Designing a small binder for an adenine DNA glycosylase

The target is adenine DNA glycosylase from the Nitrospinae/Tectomicrobia group.

Target sequence: MSNKTENNPKSPRLAPPERRRFRRRILGWYAREKRELPWRGEKDPYRIWVSEAMLQQTRVETVRLRYPAFIARFPTLAAMADASLDAVLAEWQGLGYYGRARNLHRAAREVMNQGGGAMPETRDALLALPGVGPYMAGAIASIAFGERCAAVDGNVQRVMSRVLNLSLVIDSSPAQQAIRQETQALVPRARPGDFNQALMDLGARICLPKTPDCARCPVHDLCAGRSAGTQNELPVKTTKKPPAPYTLIQFRAERNGLVLLSQREKTGLFGGLWELPGFMVEGHLEKADRRRLKAQCAKLLGPGWRPGRELARITRTLTHRKILFVVHLAENSGKGTPPASQDGRLWASEEDFRALAVSTAQRAVWRAAKSALRSLEGK

Starting binder: MTEKELERELRRRFERISDELYEKHGLDTEGNEEAFDIYYDIESEGGNPDEELKEVREEHPEYFRRRR

Predicted structure:
Amino acid sequence: MSNKTENNPKSPRLAPPERRRFRRRILGWYAREKRELPWRGEKDPYRIWVSEAMLQQTRVETVRLRYPAFIARFPTLAAMADASLDAVLAEWQGLGYYGRARNLHRAAREVMNQGGGAMPETRDALLALPGVGPYMAGAIASIAFGERCAAVDGNVQRVMSRVLNLSLVIDSSPAQQAIRQETQALVPRARPGDFNQALMDLGARICLPKTPDCARCPVHDLCAGRSAGTQNELPVKTTKKPPAPYTLIQFRAERNGLVLLSQREKTGLFGGLWELPGFMVEGHLEKADRRRLKAQCAKLLGPGWRPGRELARITRTLTHRKILFVVHLAENSGKGTPPASQDGRLWASEEDFRALAVSTAQRAVWRAAKSALRSLEGK
Amino acid sequence: MTEKELERELRRRFERISDELYEKHGLDTEGNEEAFDIYYDIESEGGNPDEELKEVREEHPEYFRRRR
């Protein structure tokens, strides 16, 4: 017997009369309720592109304040392309995510060089520009050029997941396909740009992430999620992966009352913070291979240094990793030159350690290792 | 049939019956692109204007003339 309750070849969808109602109600709502924003009603593809680039990861209120000055400074595609990148970045100040400004500047130069100054007019041609993904291509094509194509952002994904009552994980291929297909079917021949903007506005103002305001939704009676009472559970988000296990093996080397610390590279995990020298492996090790411990201790501290007994072990869970810290005493056989305090290394006193930028995990490790050493010394 | 061909066909049909749409349903058909857009949406998807224009009137009375 088959346990498949699977569907099929068919994605969830509205019937054609329901699609026509949806279009009319969304557009009617938008005409009555649209906000007065500096970019709204704009027909210049370049100016539409600028506003859409700003809105990608910046709140509407911030873009509202910055967009007029930006357009006054760079009123045309040619002006943007002729400007230095530094001038563009300076005017982008306050919007954040400066990669958008770099991409916009580079794409403007590309359009001037390759297209003779004319913006590409179709979704497919717009996709070829730097920094223009499917959402932005659809937005520019529909708003500036009247192409009957969907523009699907996170707001639209949320709205449509609820309208269709999609129980699939939102990032899954079938969910994305269902949303893309039905949104495309909904886009009207007339005023496709207004429809796309209206649908995004519905998500931003009514069909909210946490508590959708279904009482005020112009399409509440066309929403399968509302009808089923599931709207607060949609979209279905990706299940969080358990943190990956790692072991960070560290060495406490003492010399003349000082303990050797290393500063991590500025990027990456614990970037720029000070810690005991060590190395990381995947998984939680019951016991590290003795040969490996000796090789790493010598690599990190120099010849003549050998791993001693384990002093402490502490587990900490970070967002994406569960790290087991294992601290070994490092012992010197009396022959090698100790590592120098320089260039990201420091022989640190207790007072130095308190003043350094260290993680809370390293503070716990420091205390546990010190306590273990006191016990060994008979104190 | 391409979308352009369909649009041309439906525009010809719309123009041919525009007086009937006005008289029967009150749809403001005289030089009004919104009236054609409504008609196109219904016809291109296999709908029936006689059934749907009543509902459209309730939702969008601005596209219709008032009757005495």

All structures and outcomes here come from comparing computed models of the complex, and none is measured.

The first round tries I42F in the binder's second helix, where Ile42 rests against the target's Arg20. Should this variant be considered a downgrade from the starting design? Yes, a large predicted downgrade. The model finds no convincing way to dock it. A phenyl ring may be too bulky for the space beside Arg20, and the starting binder remains the working design.

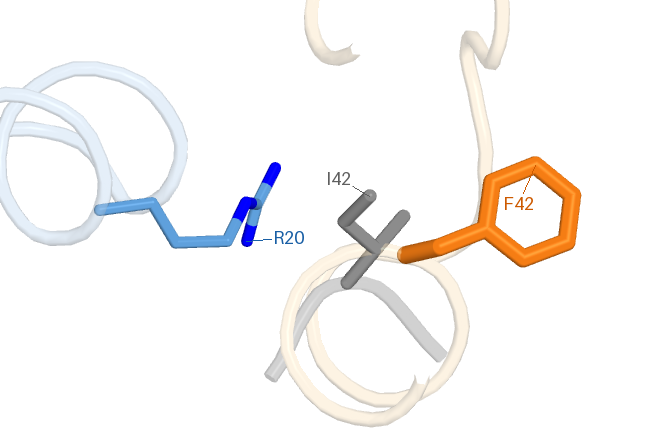
I42F is overlaid on the starting pose near Arg20, with the old side chain gray, the new one orange and target residues blue. Only one of the repeated predictions is pictured each time, with dashes for its possible hydrogen bonds; the text counts only contacts that most of the models share.

In the first helix, Glu7 lies against the target's Arg189 and forms a salt bridge with it. Is E7Y an upgrade? Yes, a predicted upgrade, and it enters the working design. Tyr7 gives up the salt bridge and leans on the target's Ala190 instead. An aromatic ring plausibly suits that small nonpolar side chain better than a charged group does.

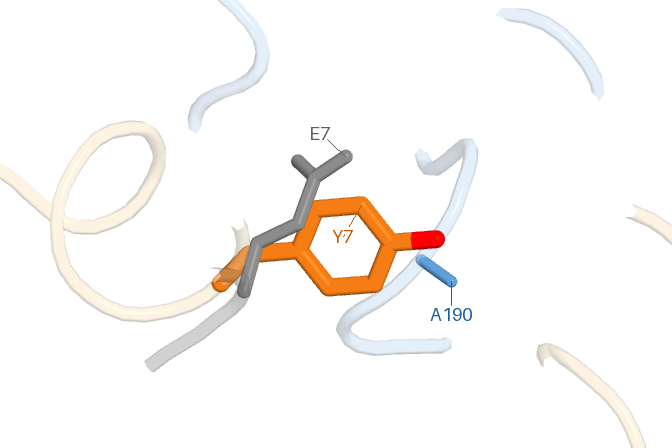
E7Y is shown near the target's Ala190, with the old binder overlaid on the new pose.

Glu34, in the second helix, only grazes the target's Arg191. Does E34S strengthen the binder's hold? No, predicted binding gets weaker, so Glu34 stays. Ser34 makes no lasting contact. The binder's Ser44 gains a hydrogen bond to the target's Arg189, but Tyr7, Ile38 and Asp41 lose their packing against the target's Ala190, Arg24 and Arg23, respectively. Even a marginal acid may help position the binder on a positive surface.

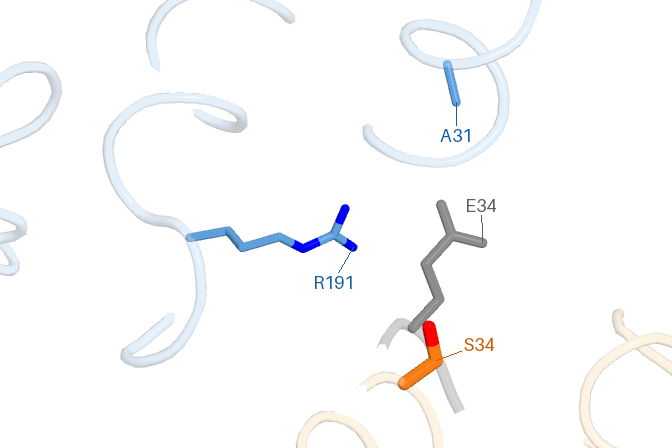
E34S is shown with the target's Ala31 and Arg191.

The next round pairs D41G with E59R. Asp41, in the second helix, touches the target's Arg20 and forms a salt bridge with Arg23, while Glu59, in the third, bridges to Arg24 and Arg25. Is the pair a step down from the working design? Yes, a long step down in the predictions, and it is discarded. No reliable pose emerges. Glycine removes an acid and may loosen the helix, while the new arginine would face like charges, so either could be responsible.

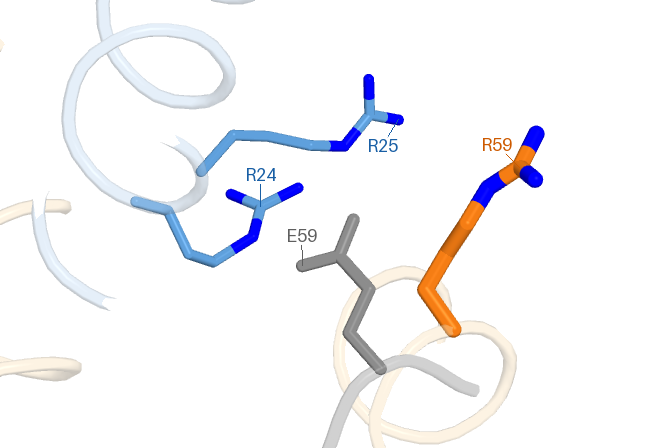
E59R is overlaid on the earlier pose beside the target's Arg24 and Arg25.

Y7E comes together with P49L. Tyr7 sits against the target's Ala190, and Pro49, in the third helix, has no regular contact with the target. Is this an upgrade? No, a predicted downgrade, and neither change is kept. The binder shifts, and Glu7, Glu3 and Asp37 make salt bridges to target arginines, while Ile38 comes away from the target's Arg24. Leu49 makes no steady contact. Given the earlier E7Y result, losing tyrosine is the likelier cause, and extra salt bridges apparently do not ensure a better fit.

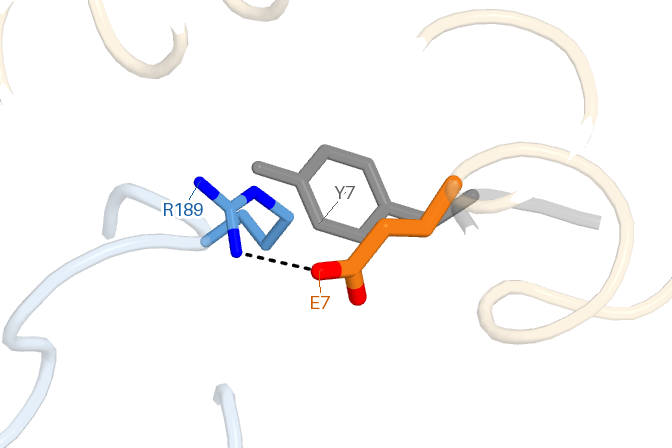
Y7E is shown near the target's Arg189, with the old binder overlaid on the new pose.

Now consider D37Y with H60F. Asp37, in the second helix, touches the target's Ala190 and pairs with Arg191, while His60, in a loop after the third helix, currently has no stable contact. Do these changes tighten the binder's grip? Yes, predicted binding strengthens, and both join the working design. Tyr37 lies against the target's Ala190 and Arg191, and Phe60 against its Arg24 and Gly28. The binder's Glu34 takes over the salt bridge to Arg191. Rings can cover an arginine's long side chain and the surface around a small residue, which may explain the gain, though the two changes cannot be credited separately.

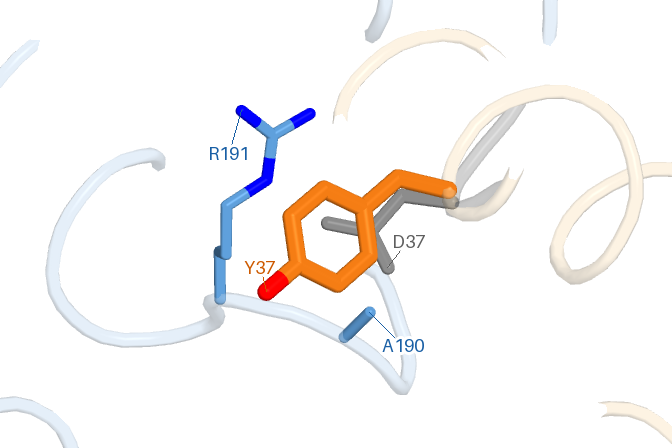
D37Y is shown with the target's Ala190 and Arg191.

Another round combines E3D with P49L. Glu3, in the first helix, touches the target's Arg189 and forms a salt bridge with it, while Pro49 still makes no steady contact. Should we count this variant as a downgrade? No, it is a predicted upgrade, and both changes are carried forward. Asp3 keeps the same contacts and Leu49 adds none, so the contacts do not explain the gain. Leu49 has now appeared in both a loss and a gain, leaving its own effect unclear.

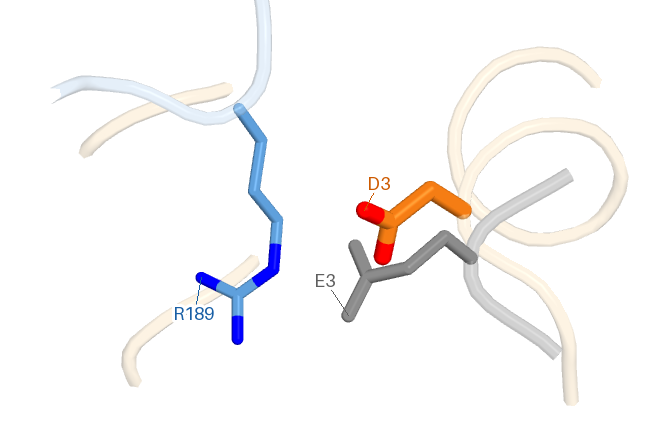
E3D is shown with the target's Arg189.

In the third helix, Glu52 forms salt bridges with the target's Arg20 and Arg24, and Glu55 with its Arg21 and Arg24. Is E52K with E55M an upgrade? No, a large predicted downgrade, and both glutamates stay. The model cannot place the variant with confidence. Swapping two acids for a positive and a neutral side chain probably spoils the charge match with this row of arginines.

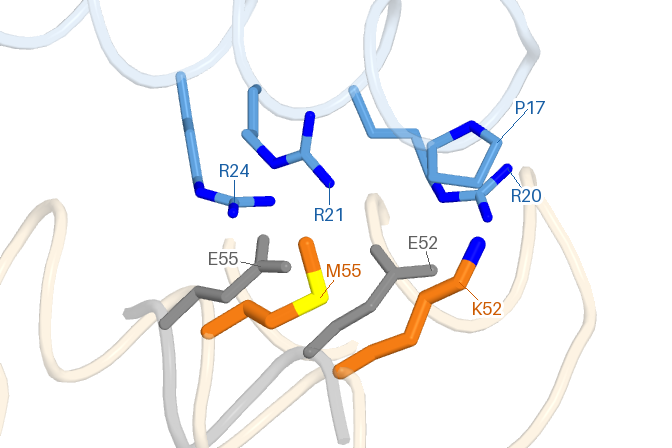
E52K and E55M are overlaid on the earlier pose near the target's Pro17, Arg20, Arg21 and Arg24.

D3S is tried alongside E45Y. Asp3 pairs with the target's Arg189, and Glu45, in the second helix, forms salt bridges with its Arg20, Arg23, Arg148 and Arg189. Does the combination strengthen binding? No, predicted binding is far weaker, and the working design stands. No trustworthy pose is found. Both changes remove a negative partner of Arg189, and tyrosine also puts bulk into the arginine cluster, but this round cannot separate their effects.

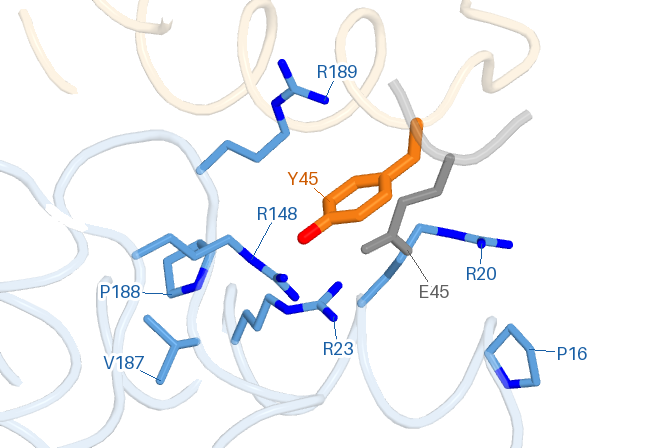
E45Y is shown among target residues including Arg20, Arg23, Arg148 and Arg189.

Next come D41E and E55K. Asp41 lies against the target's Arg20 and Arg23, bridging to the latter, and Glu55 pairs with its Arg21 and Arg24. Is this variant a downgrade? Yes, a severe one by prediction, so it is set aside. Its placement on the target is uncertain. Lys55 would bring positive charge up to arginines, making it the natural suspect, although the longer Glu41 might also fit poorly.

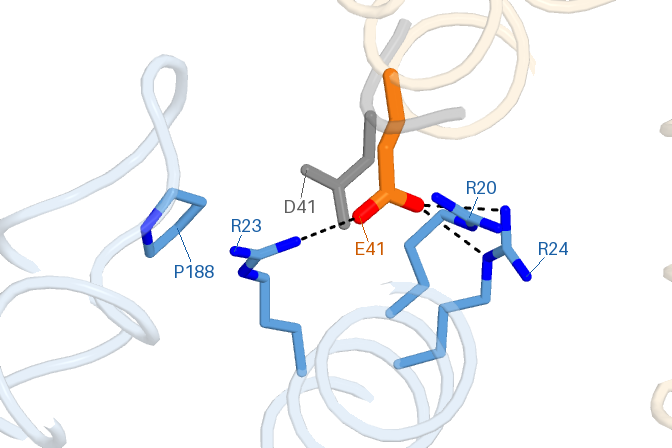
D41E is shown with the target's Arg20, Arg23, Arg24 and Pro188.

E45F alone replaces the glutamate that pairs with the target's Arg20, Arg23, Arg148 and Arg189. Is it an upgrade? No, a large predicted downgrade, and Glu45 stays. Phe45 touches all four arginines and Pro188, and there is a backbone hydrogen bond to Arg20, but this position's salt bridges are gone. The binder's Asp41 and Ile42 also lose their packing on Arg20, as does Asp3 on Arg189. Together with the tyrosine result, this suggests that the cluster needs a negative charge that a ring cannot replace.

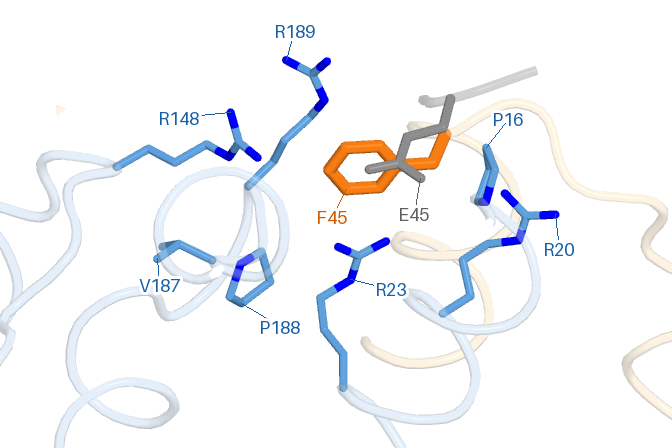
E45F is shown among target residues including Arg20, Arg23, Arg148, Pro188 and Arg189.

Y37D is paired with G47Q. Tyr37 covers the target's Ala190 and Arg191, while Gly47, in the loop after the second helix, just brushes its Arg20. Does this pair improve the binder's hold? No, predicted binding is much weaker, and neither change is adopted. The model settles on no dependable pose. Earlier designs docked with Asp37, so losing the ring may be only part of the cause. The loop may also rely on glycine's flexibility.

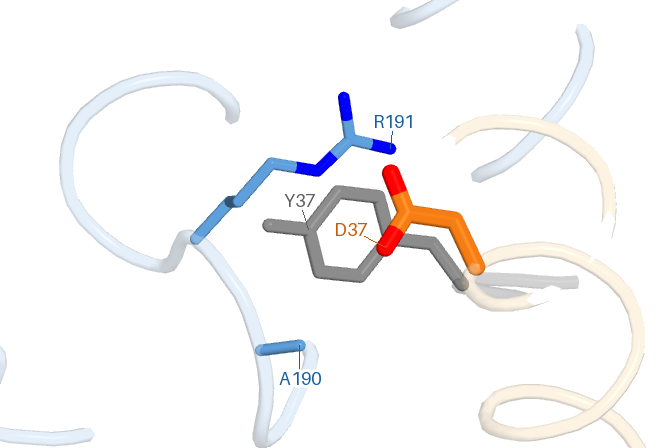
Y37D is overlaid on the earlier pose beside the target's Ala190 and Arg191.

E52D and E59N both shorten side chains in the third helix. Glu52 pairs with the target's Arg20 and Arg24, and Glu59 touches and pairs with its Arg24 and Arg25. Should this be considered a downgrade? Yes, a large predicted downgrade, and both glutamates are retained. Asp52 bridges only to Arg20, and Asn59 hardly reaches Arg25. The binder's Glu55 gains a bridge to Arg25, but Glu45 loses those to Arg148 and Arg189, and Ile42 leaves Arg20. Both reach and charge seem to matter here, though neither change is tested alone.

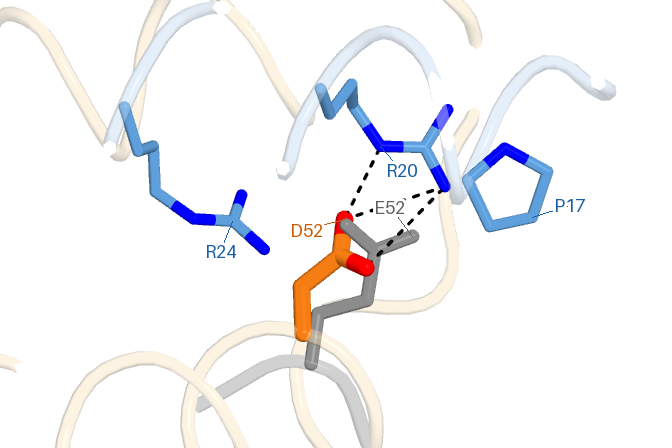
E52D is shown with the target's Pro17, Arg20 and Arg24.

The best design overall carries E3D, E7Y, D37Y, P49L and H60F. It is predicted to be far better than the start, with a confidently modelled interface.

Final binder: MTDKELYRELRRRFERISDELYEKHGLDTEGNEEAFYIYYDIESEGGNLDEELKEVREEFPEYFRRRR

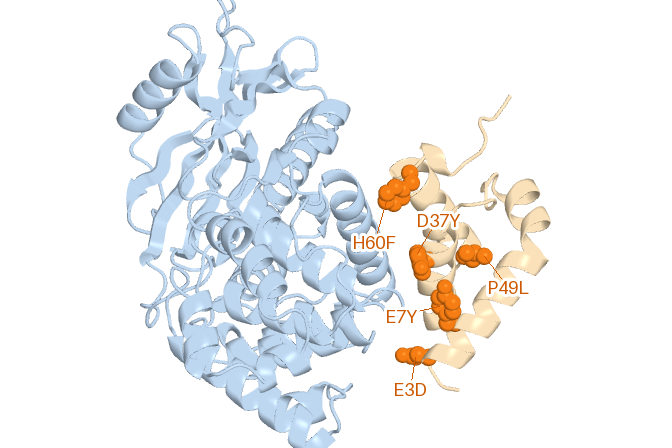
The final complex shows the target in pale blue and the binder in pale orange, with side chains that differ from the start as orange spheres.

On this arginine-rich target, the predictions favor an acidic core. The clearest case is the binder's Glu45, set among the target's Arg20, Arg23, Arg148 and Arg189. Asp41 pairs with the target's Arg23, while Glu52, Glu55 and Glu59 line its Arg20, Arg21, Arg24 and Arg25, though these acids are tested only in paired changes. Asp3 and Glu34 serve the target's Arg189 and Arg191.

Around that core, the predictions favor aromatic rings, with the binder's Tyr37 over the target's Ala190 and Arg191, and Phe60 over its Arg24 and Gly28. Tyrosine is also favored at binder position 7, although it has no steady contact in the final model. The predictions argue against rings at binder positions 42 and 45, positive side chains facing the arginines, and shortening or neutralizing the third helix's contacting glutamates.